Edits to a minibinder against a Gfo/Idh/MocA family oxidoreductase

The target was a Gfo/Idh/MocA family oxidoreductase from Bacteriovoracales.

Target sequence: MSKVKVASIGYGHLGQWHAQKAYNLDNCELIAIVEPFAANQEKANEKYPDIKVVSDIKEVIGEIDAAVIATPTSFHFEIAKFLLQEGKHVFCEKPVTVTVEEAKDLKIIASEKGVKLQVGHSERCHQVWERLEEFKDITANSSVATIVRNSPFKGRAADVGVVEDLMIHDLDLALMLFGKPKSIRAYGMKVLTDKFDHVKALLSYGDRLVTIENSRNDVKTERSVQINSAKGILRVDLLNNKASYSTDIKAGEEQVINEFDYEKRDHLLIEQERFYNSILNNTKEFVTIDDGIAAMELIAAVNESLEKNIEVELN

Starting binder: MKLEDLTPEEREKLEDYVEDDIGAIATEEDLEILFNDLMEEFRQAWIQEYGEEPDEDSDEFRELFRKYL

This is the structural model for those sequences.
């Protein structure tokens, strides 16, 4: 099998995770780790003595086909722009850029250079989504869906609210399952901090309502998706890798409930593997730049709804 | 102190951190990386506060690190 020659850029927590995935995958070869900070270079050299560690991507640009960008968000645009302009394929962690305008610029460059640009929305990697074709009568005919991400208060990231910290994941799930809504109305409460700690967002599609509840003020963790249609009900427990469905909805009768477990798997590994396969097979990115832009636009709409106490229309 | 020394509740905090940050299920290696980085961050904060290397096996260090989690 051909292998994609890749550099992993950034060596903080996220960069260490991504470098480890690239090191272990069979469809790529980790050529270099790019990290300007000396202490992080030392960590990388200690862990991967056989991998080149450099301060600047320009030192290895002639040796690579692609790069994985796992730096702080403020560095995403300039690094991605340079790589794309050099004709390199890019995987960039979410959010892809600081601003939507930057992301649109990257889209144009990637299109003009004929290179792949994938965004790191890893909630799409749950194995259950590979079975969506089995449930297309439920998902395509859904009238209601409910997405929940609730957790105990951990104290970390308390300088931002749950919209900034958590909701991008569930908004991306809604995009994957149902596409862009027509409008968003969000309500939030400041429960444990001076930031929104509990938010409920209502996404209207006209004939479908999708609700997202995110909180950090619960006694236990829950991550779930439920989809209700006249054709059936699908419920997914993303925390425990369990799902159930029923297709026999009849008045006054007991429901036949079908349960299954699905594989708990390494999502960062899978999203990188699919990125390299999209290069090797010349197929569409697993998560496109358009998907990344849409997620950023939905976050902005949720925040606008909260700030202005209004329903926000989307185009 | 090692990842295996954490209580189930403390381990769940790390799992949730990885999963909230990346929206993905934490592998054992993901947790190991995070644990080691948090330990190093705490060790550096200790050195800044007290001007000396901690005894990482001491009850004081372990108790304070558990609170840092």
């Amino acid at each position: 099998m051909s292998k994609v020659k890749v550099a992993s850029i950034g060596y903080g927590h996220l960069g260490q995770w991504h470098a480890q995935k690239a090191y272990n995958l069979d469809n790529c070869e980790l050529i270099a780790i790019v990290e300007p900070f000396a202490a992080n270079q030392e960590k990388a050299n200690e862990k991967y003595p056989d991998i080149k560690v450099v301060s600047d991507i320009k030192e290895v640009i002639g040796e690579i086909d692609a790069a994985v960008i796992a730096t702080p968000t403020s560095f995403h645009f300039e690094i991605a722009k340079f790589l794309l302009q050099e004709g390199k394929h890019v995987f960039c962690e979410k959010p892809v850029t600081v601003t939507v305008e930057e992301a649109k610029d990257l889209k144009i460059i990637a299109s003009e250079k004929g290179v792949k640009l994938q965004v790191g929305h890893s909630e799409r990697c749950h194995q259950v989504w590979e079975r969506l074709e089995e449930f297309k009568d439920i998902t395509a005919n859904s009238s209601v869906a409910t997405i929940v991400r609730n957790s105990p208060f951990k104290g970390r990231a308390a300088d931002v609210g749950v919209v900034e910290d958590l909701m991008i994941h569930d908004l991306d799930l809604a995009l994957m399952l149902f596409g862009k809504p027509k409008s968003i109305r969000a309500y939030g409460m400041k429960v444990l901090t001076d930031k929104f700690d509990h938010v409920k967002a209502l996404l209207s599609y006209g004939d479908r309502l999708v609700t997202i509840e995110n909180s950090r003020n619960d006694v236990k963790t829950e991550r779930s998706v439920q989809i209700n249609s006249a054709k059936g009900i699908l419920r997914v427990d993303l925390l425990n890798n369990k799902a159930s469905y029923s297709t026999d909805i009849k008045a006054g009768e007991e429901q036949v409930i079908n349960e299954f477990d699905y594989e708990k798997r390494d999502h960062l590994l899978i999203e990188q593997e699919r990125f390299y396969n999209s290069i090797l097979n010349n197929t569409k990115e697993f998560v496109t730049i358009d998907d990344g832009i849409a997620a950023m636009e939905l976050i902005a709409a949720v925040n606008e709804s909260l700030e202005k106490n209004i329903e926000v229309e989307l185009n | 102190m090692k990842l295996e020394d954490l209580t189930p509740e403390e381990r769940e905090k790390l799992e949730d951190y990885v999963e909230d940050d990346i929206g993905a299920i934490a592998t054992e290696e993901d947790l190991e990386i995070l644990f080691n980085d948090l330990m190093e961050e705490f060790r550096q904060a200790w050195i800044q506060e007290y001007g000396e290397e901690p005894d990482e096996d001491s009850d004081e260090f372990r108790e304070l690190f558990r609170k840092y989690l």

All structures and binding effects described here were predicted, and none was measured.

The first mutant combined K13S, L38F and K67G. Binder Lys13 (helix 1) had grazed target Lys154, binder Leu38 (helix 2) had grazed target Arg156, and binder Lys67 (helix 3) had no stable contact. The calculation favored this mutant, which became the running best. In a shifted pose, Ser13 hydrogen-bonded to target Lys154, Phe38 lay against target His13 and Arg156, and Gly67 formed a backbone hydrogen bond with target Gly155. Removing lysines near basic residues may have helped, although no edit was isolated.

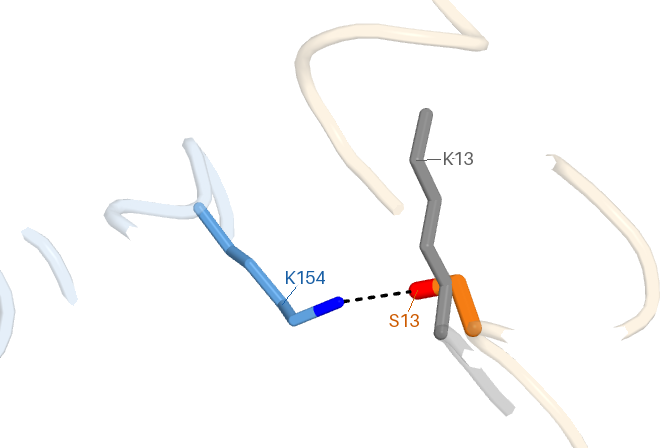
K13S beside target Lys154, with the old side chain gray, the new one orange and target residues blue. Dashes in these pictures mark polar contacts in a single prediction; a bond that most other predictions lack is treated as absent in the text.

D30P replaced a helix 2 aspartate resting on target Trp17. It was disfavored by the calculation. Proline kept that contact, so the cost may have come from its lost charge or constrained backbone.

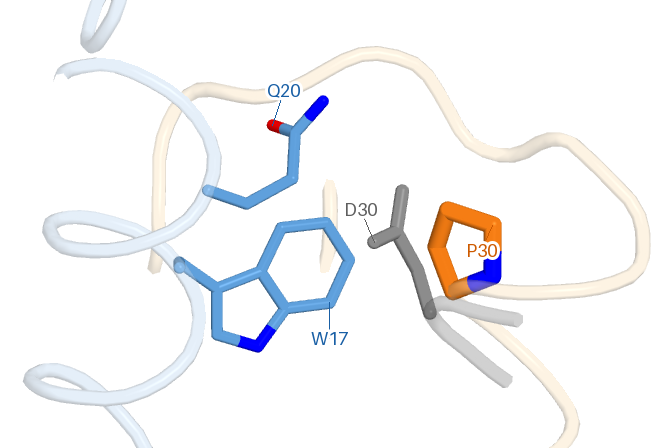
D30P with target Trp17 and Gln20.

V18P and L69F altered a helix 1 valine lying against target Trp17 and the C-terminal leucine, whose backbone hydrogen-bonded to target Arg156. The pair was predicted to be severely damaging, and no reliable complex emerged. Proline could have disrupted the helix, but the two effects were not separated.

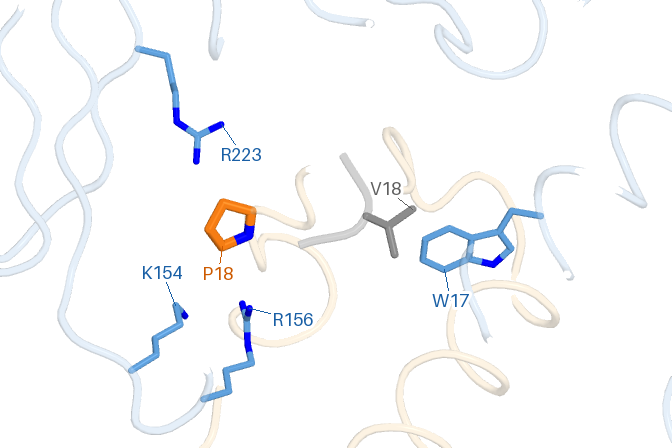
V18P laid onto the earlier pose, with target Trp17, Lys154, Arg156 and Arg223.

D30Y and L69W placed large aromatics where the binder had met target Trp17 and Arg156, respectively. The calculation strongly disfavored them and could not place the binder with confidence. Crowding at either site was a possible cause.

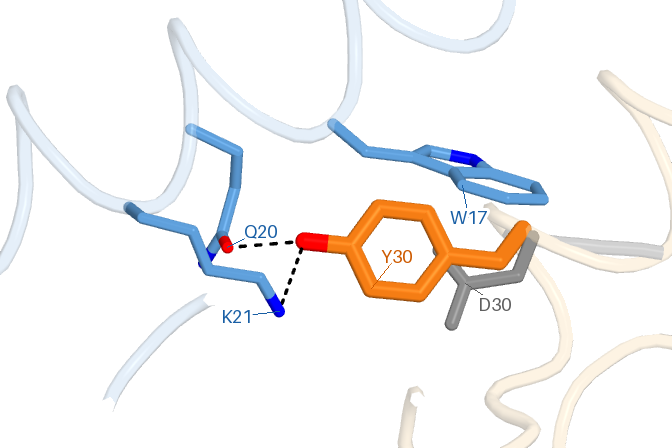
D30Y with target Trp17, Gln20 and Lys21.

L69E changed only the terminal leucine, with its backbone bond to target Arg156. This edit was predicted to be highly damaging, leaving the binding mode unresolved. The backbone contact did not explain this, but the phenylalanine, tryptophan and glutamate mutants together suggested a preference for leucine here.

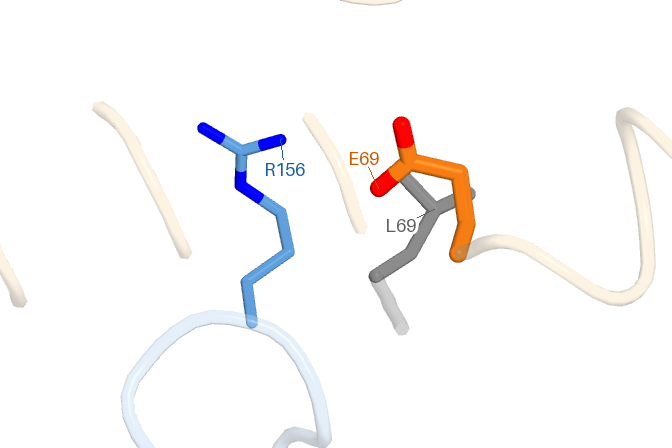
L69E beside target Arg156.

D20K, D21N and E29K removed three acids. In helix 1, Asp20 had skirted target Arg149, Thr221 and Arg223, and Asp21 had skirted target Arg156; in helix 2, Glu29 had formed a salt bridge with target Lys47. The mutant was strongly disfavored by the calculation, with no dependable pose. So large a positive shift probably suited these basic surroundings poorly.

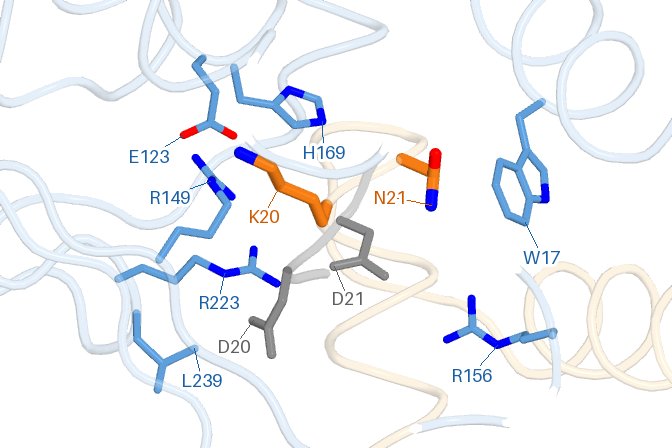
D20K and D21N laid onto the earlier pose, near target Trp17, Arg149, Arg156 and Arg223.

D20R and I33R replaced the aspartate loosely adjoining target Arg223 and a helix 2 isoleucine that brushed target Gln16. The pair was predicted to be tolerated, with essentially no change, and was not kept. Arg20 lay against target Arg223 and Leu239 and hydrogen-bonded to both, while Arg33 hydrogen-bonded to target Gln16. These bonds may have offset the added positive charge.

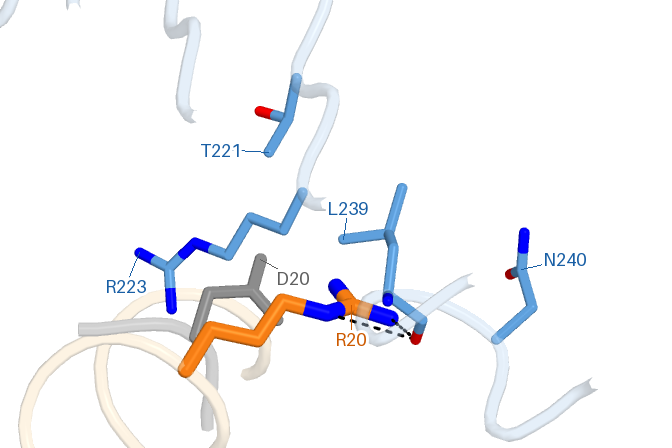
D20R with target Thr221, Arg223, Leu239 and Asn240.

D30S, D37V and F38L changed helix 2 residues that had touched, respectively, target Trp17, His13, and both His13 and Arg156. The calculation disfavored the combination. Ser30 and Val37 kept their partners, but Leu38 only grazed Arg156, and binder Gly67 and Tyr68 lost their backbone bonds to target Gly155 and Arg156. A looser hold on that loop may have contributed.

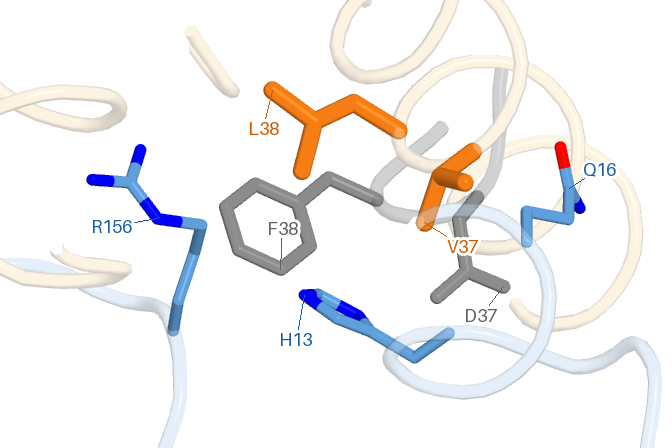
D37V and F38L with target His13, Gln16 and Arg156.

Y17V shortened a helix 1 residue that had leaned on target Arg156. It was predicted to be advantageous and joined the running best. Valine scarcely reached Arg156, but the pose shifted: binder Asp21 met target Trp17, and binder Ile22 touched target Asp266 and took over from binder Gly23 as the backbone partner of target His267. The smaller side chain apparently let the binder settle differently.

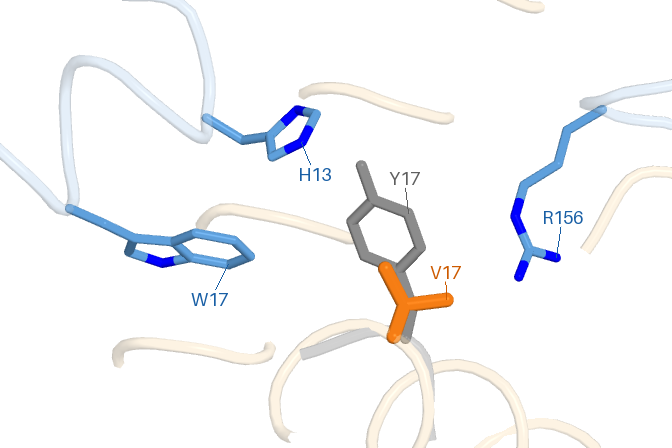
Y17V with target His13, Trp17 and Arg156.

A24V and I33M came next. Binder Ala24, in the loop after helix 1, had touched target Asp266 and shared a backbone bond with target Arg265, while binder Ile33 now sat against target His13, Gln16 and Trp17. The mutant was disfavored by the calculation. Met33 kept the same partners, but Val24 made its contacts without the backbone bond, and binder Glu29 lost a hydrogen bond to target Gln20. The branched valine may have hindered the loop's approach.

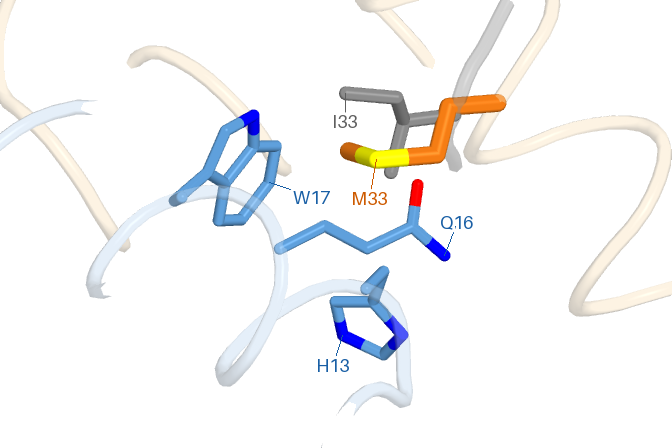
I33M with target His13, Gln16 and Trp17.

D37V, now tried alone, replaced an aspartate that both touched and hydrogen-bonded to target His13. The predicted damage was large. Valine preserved the contact but could not supply the bond, suggesting that this histidine needed a polar partner.

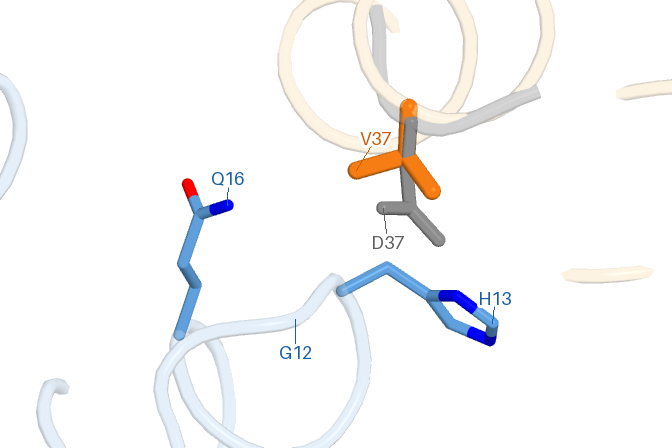
D37V with target Gly12, His13 and Gln16.

S13K, D21N and L34E altered a serine lightly touching target Lys154 and Arg156, an aspartate against target Trp17, and a helix 2 leucine against target His13 and Trp17. The calculation strongly disfavored them. Lys13 found no lasting partner and Asn21 stayed on Trp17, while Glu34 left Trp17, hydrogen-bonded to His13 and formed a salt bridge with Arg156. Binder Asp37 and Glu41 also paired with that arginine, but the new salt bridges seemingly could not make up for lost nonpolar packing or the other edits.

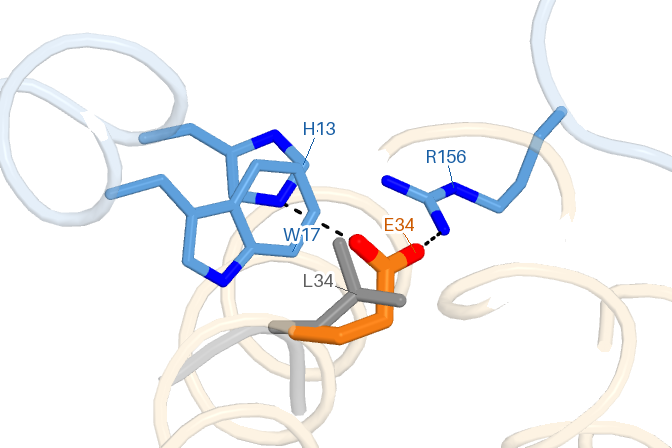
L34E with target His13, Trp17 and Arg156.

S13N and E29N changed the same serine near target Lys154 and the glutamate that bonded to target Gln20 and Lys47. They were predicted to be very damaging. Both asparagines made only glancing contacts, and binder Leu69 lost its backbone bond to target Arg156. Loss of the Lys47 salt bridge was a plausible contributor.

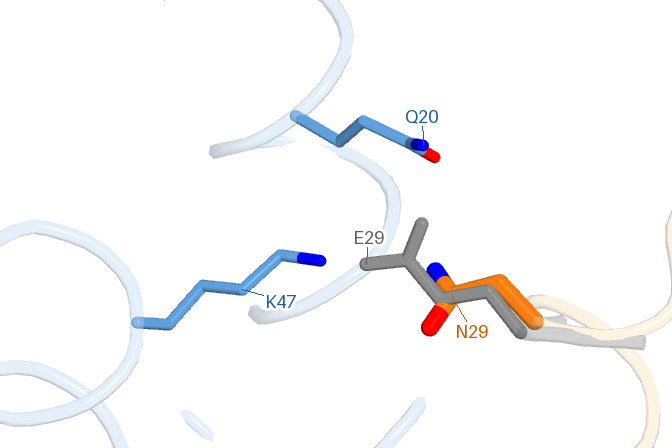
E29N with target Gln20 and Lys47.

V18T put a hydroxyl on the residue lying against target Trp17. The calculation disfavored it. Threonine kept the contact, but the pose moved: binder Asp21 left Trp17 for target Arg156, and binder Ile22 lost its hold on target Asp266 and His267. A polar group probably suited the indole surface less well.

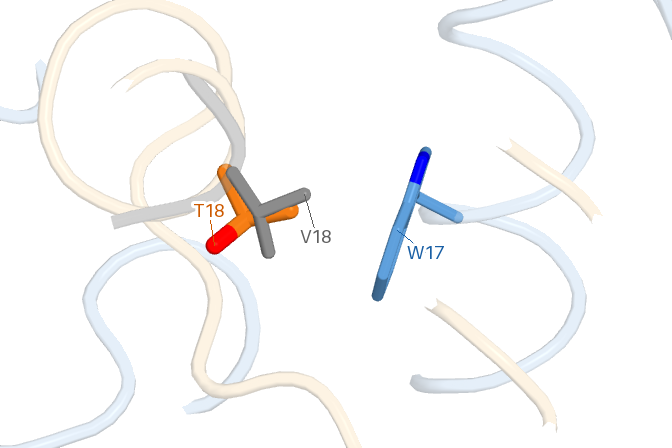
V18T beside target Trp17.

D20G, I33V and Y68R replaced, in turn, an aspartate now salt-bridged to target Arg223, the isoleucine against target His13, Gln16 and Trp17, and a helix 3 tyrosine that covered target Gly155 and Arg156 and shared a backbone bond with the latter. Severe damage was predicted. In a shifted pose, Val33 lost steady contact, Gly20 only skimmed target Glu123 and Arg223, and Arg68 only skimmed target Lys154 and Arg156. Weakening several anchors at once was the likely cause.

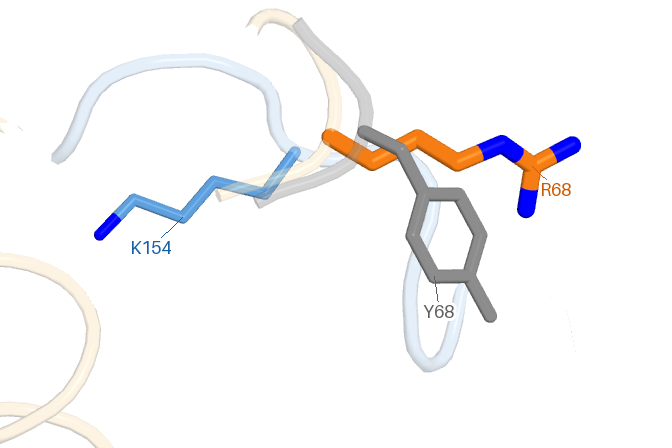
Y68R with the old binder laid onto the new pose, beside target Lys154.

V18A and D21E changed two helix 1 residues resting on target Trp17. The pair was favored by the calculation and became the running best. Both kept that contact, and the longer Glu21 also hydrogen-bonded to target His13. Binder Asp20 gained a salt bridge with target Arg149, although it also approached the like-charged target Glu123. The small alanine may have made room for the glutamate, but neither edit was tested alone.

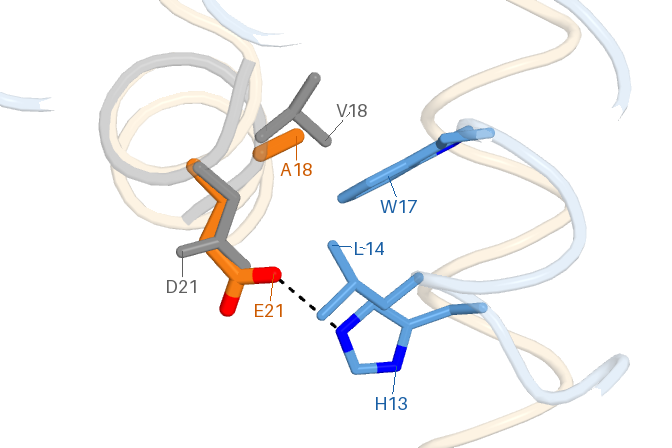
D21E and V18A with target His13, Leu14 and Trp17.

The best design overall carried K13S, Y17V, V18A, D21E, L38F and K67G. The calculation strongly favored it over the start and modelled its interface with confidence.

Final binder: MKLEDLTPEERESLEDVAEDEIGAIATEEDLEILFNDFMEEFRQAWIQEYGEEPDEDSDEFRELFRGYL

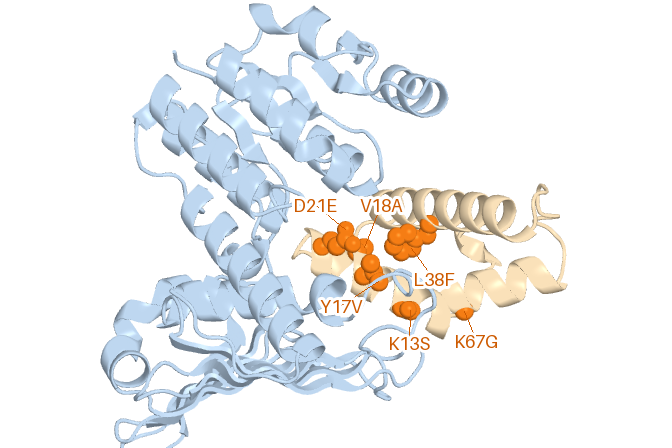
The final complex, with the target pale blue, the binder pale orange and side chains that differ from the start as orange spheres.

Overall, the predictions favored nonpolar cover for target Trp17 and His13, supplied by binder Ala18, Ile22, Ile33 and Leu34, with Asp30 alongside and with Asp37 and Glu21 hydrogen-bonding to the histidine. They favored binder Glu29 opposite target Lys47 and retained binder Asp20 by target Arg149 and Arg223, although arginine at position 20 was tolerated in one pairing. Along the target's Lys154 to Arg156 loop, they favored small residues at binder positions 13, 17 and 67 and aromatics at 38 and 68, while binder Ile22 and Ala24 provided backbone bonds to target His267 and Arg265. The changes to avoid, on these predictions, were valine at binder position 37, threonine at 18, proline at 30 and glutamate at 69. With less certainty, because they were tested only in combinations, the same applied to aromatics at 69, proline at 18, a charge at 34 and added lysines facing the target's basic residues.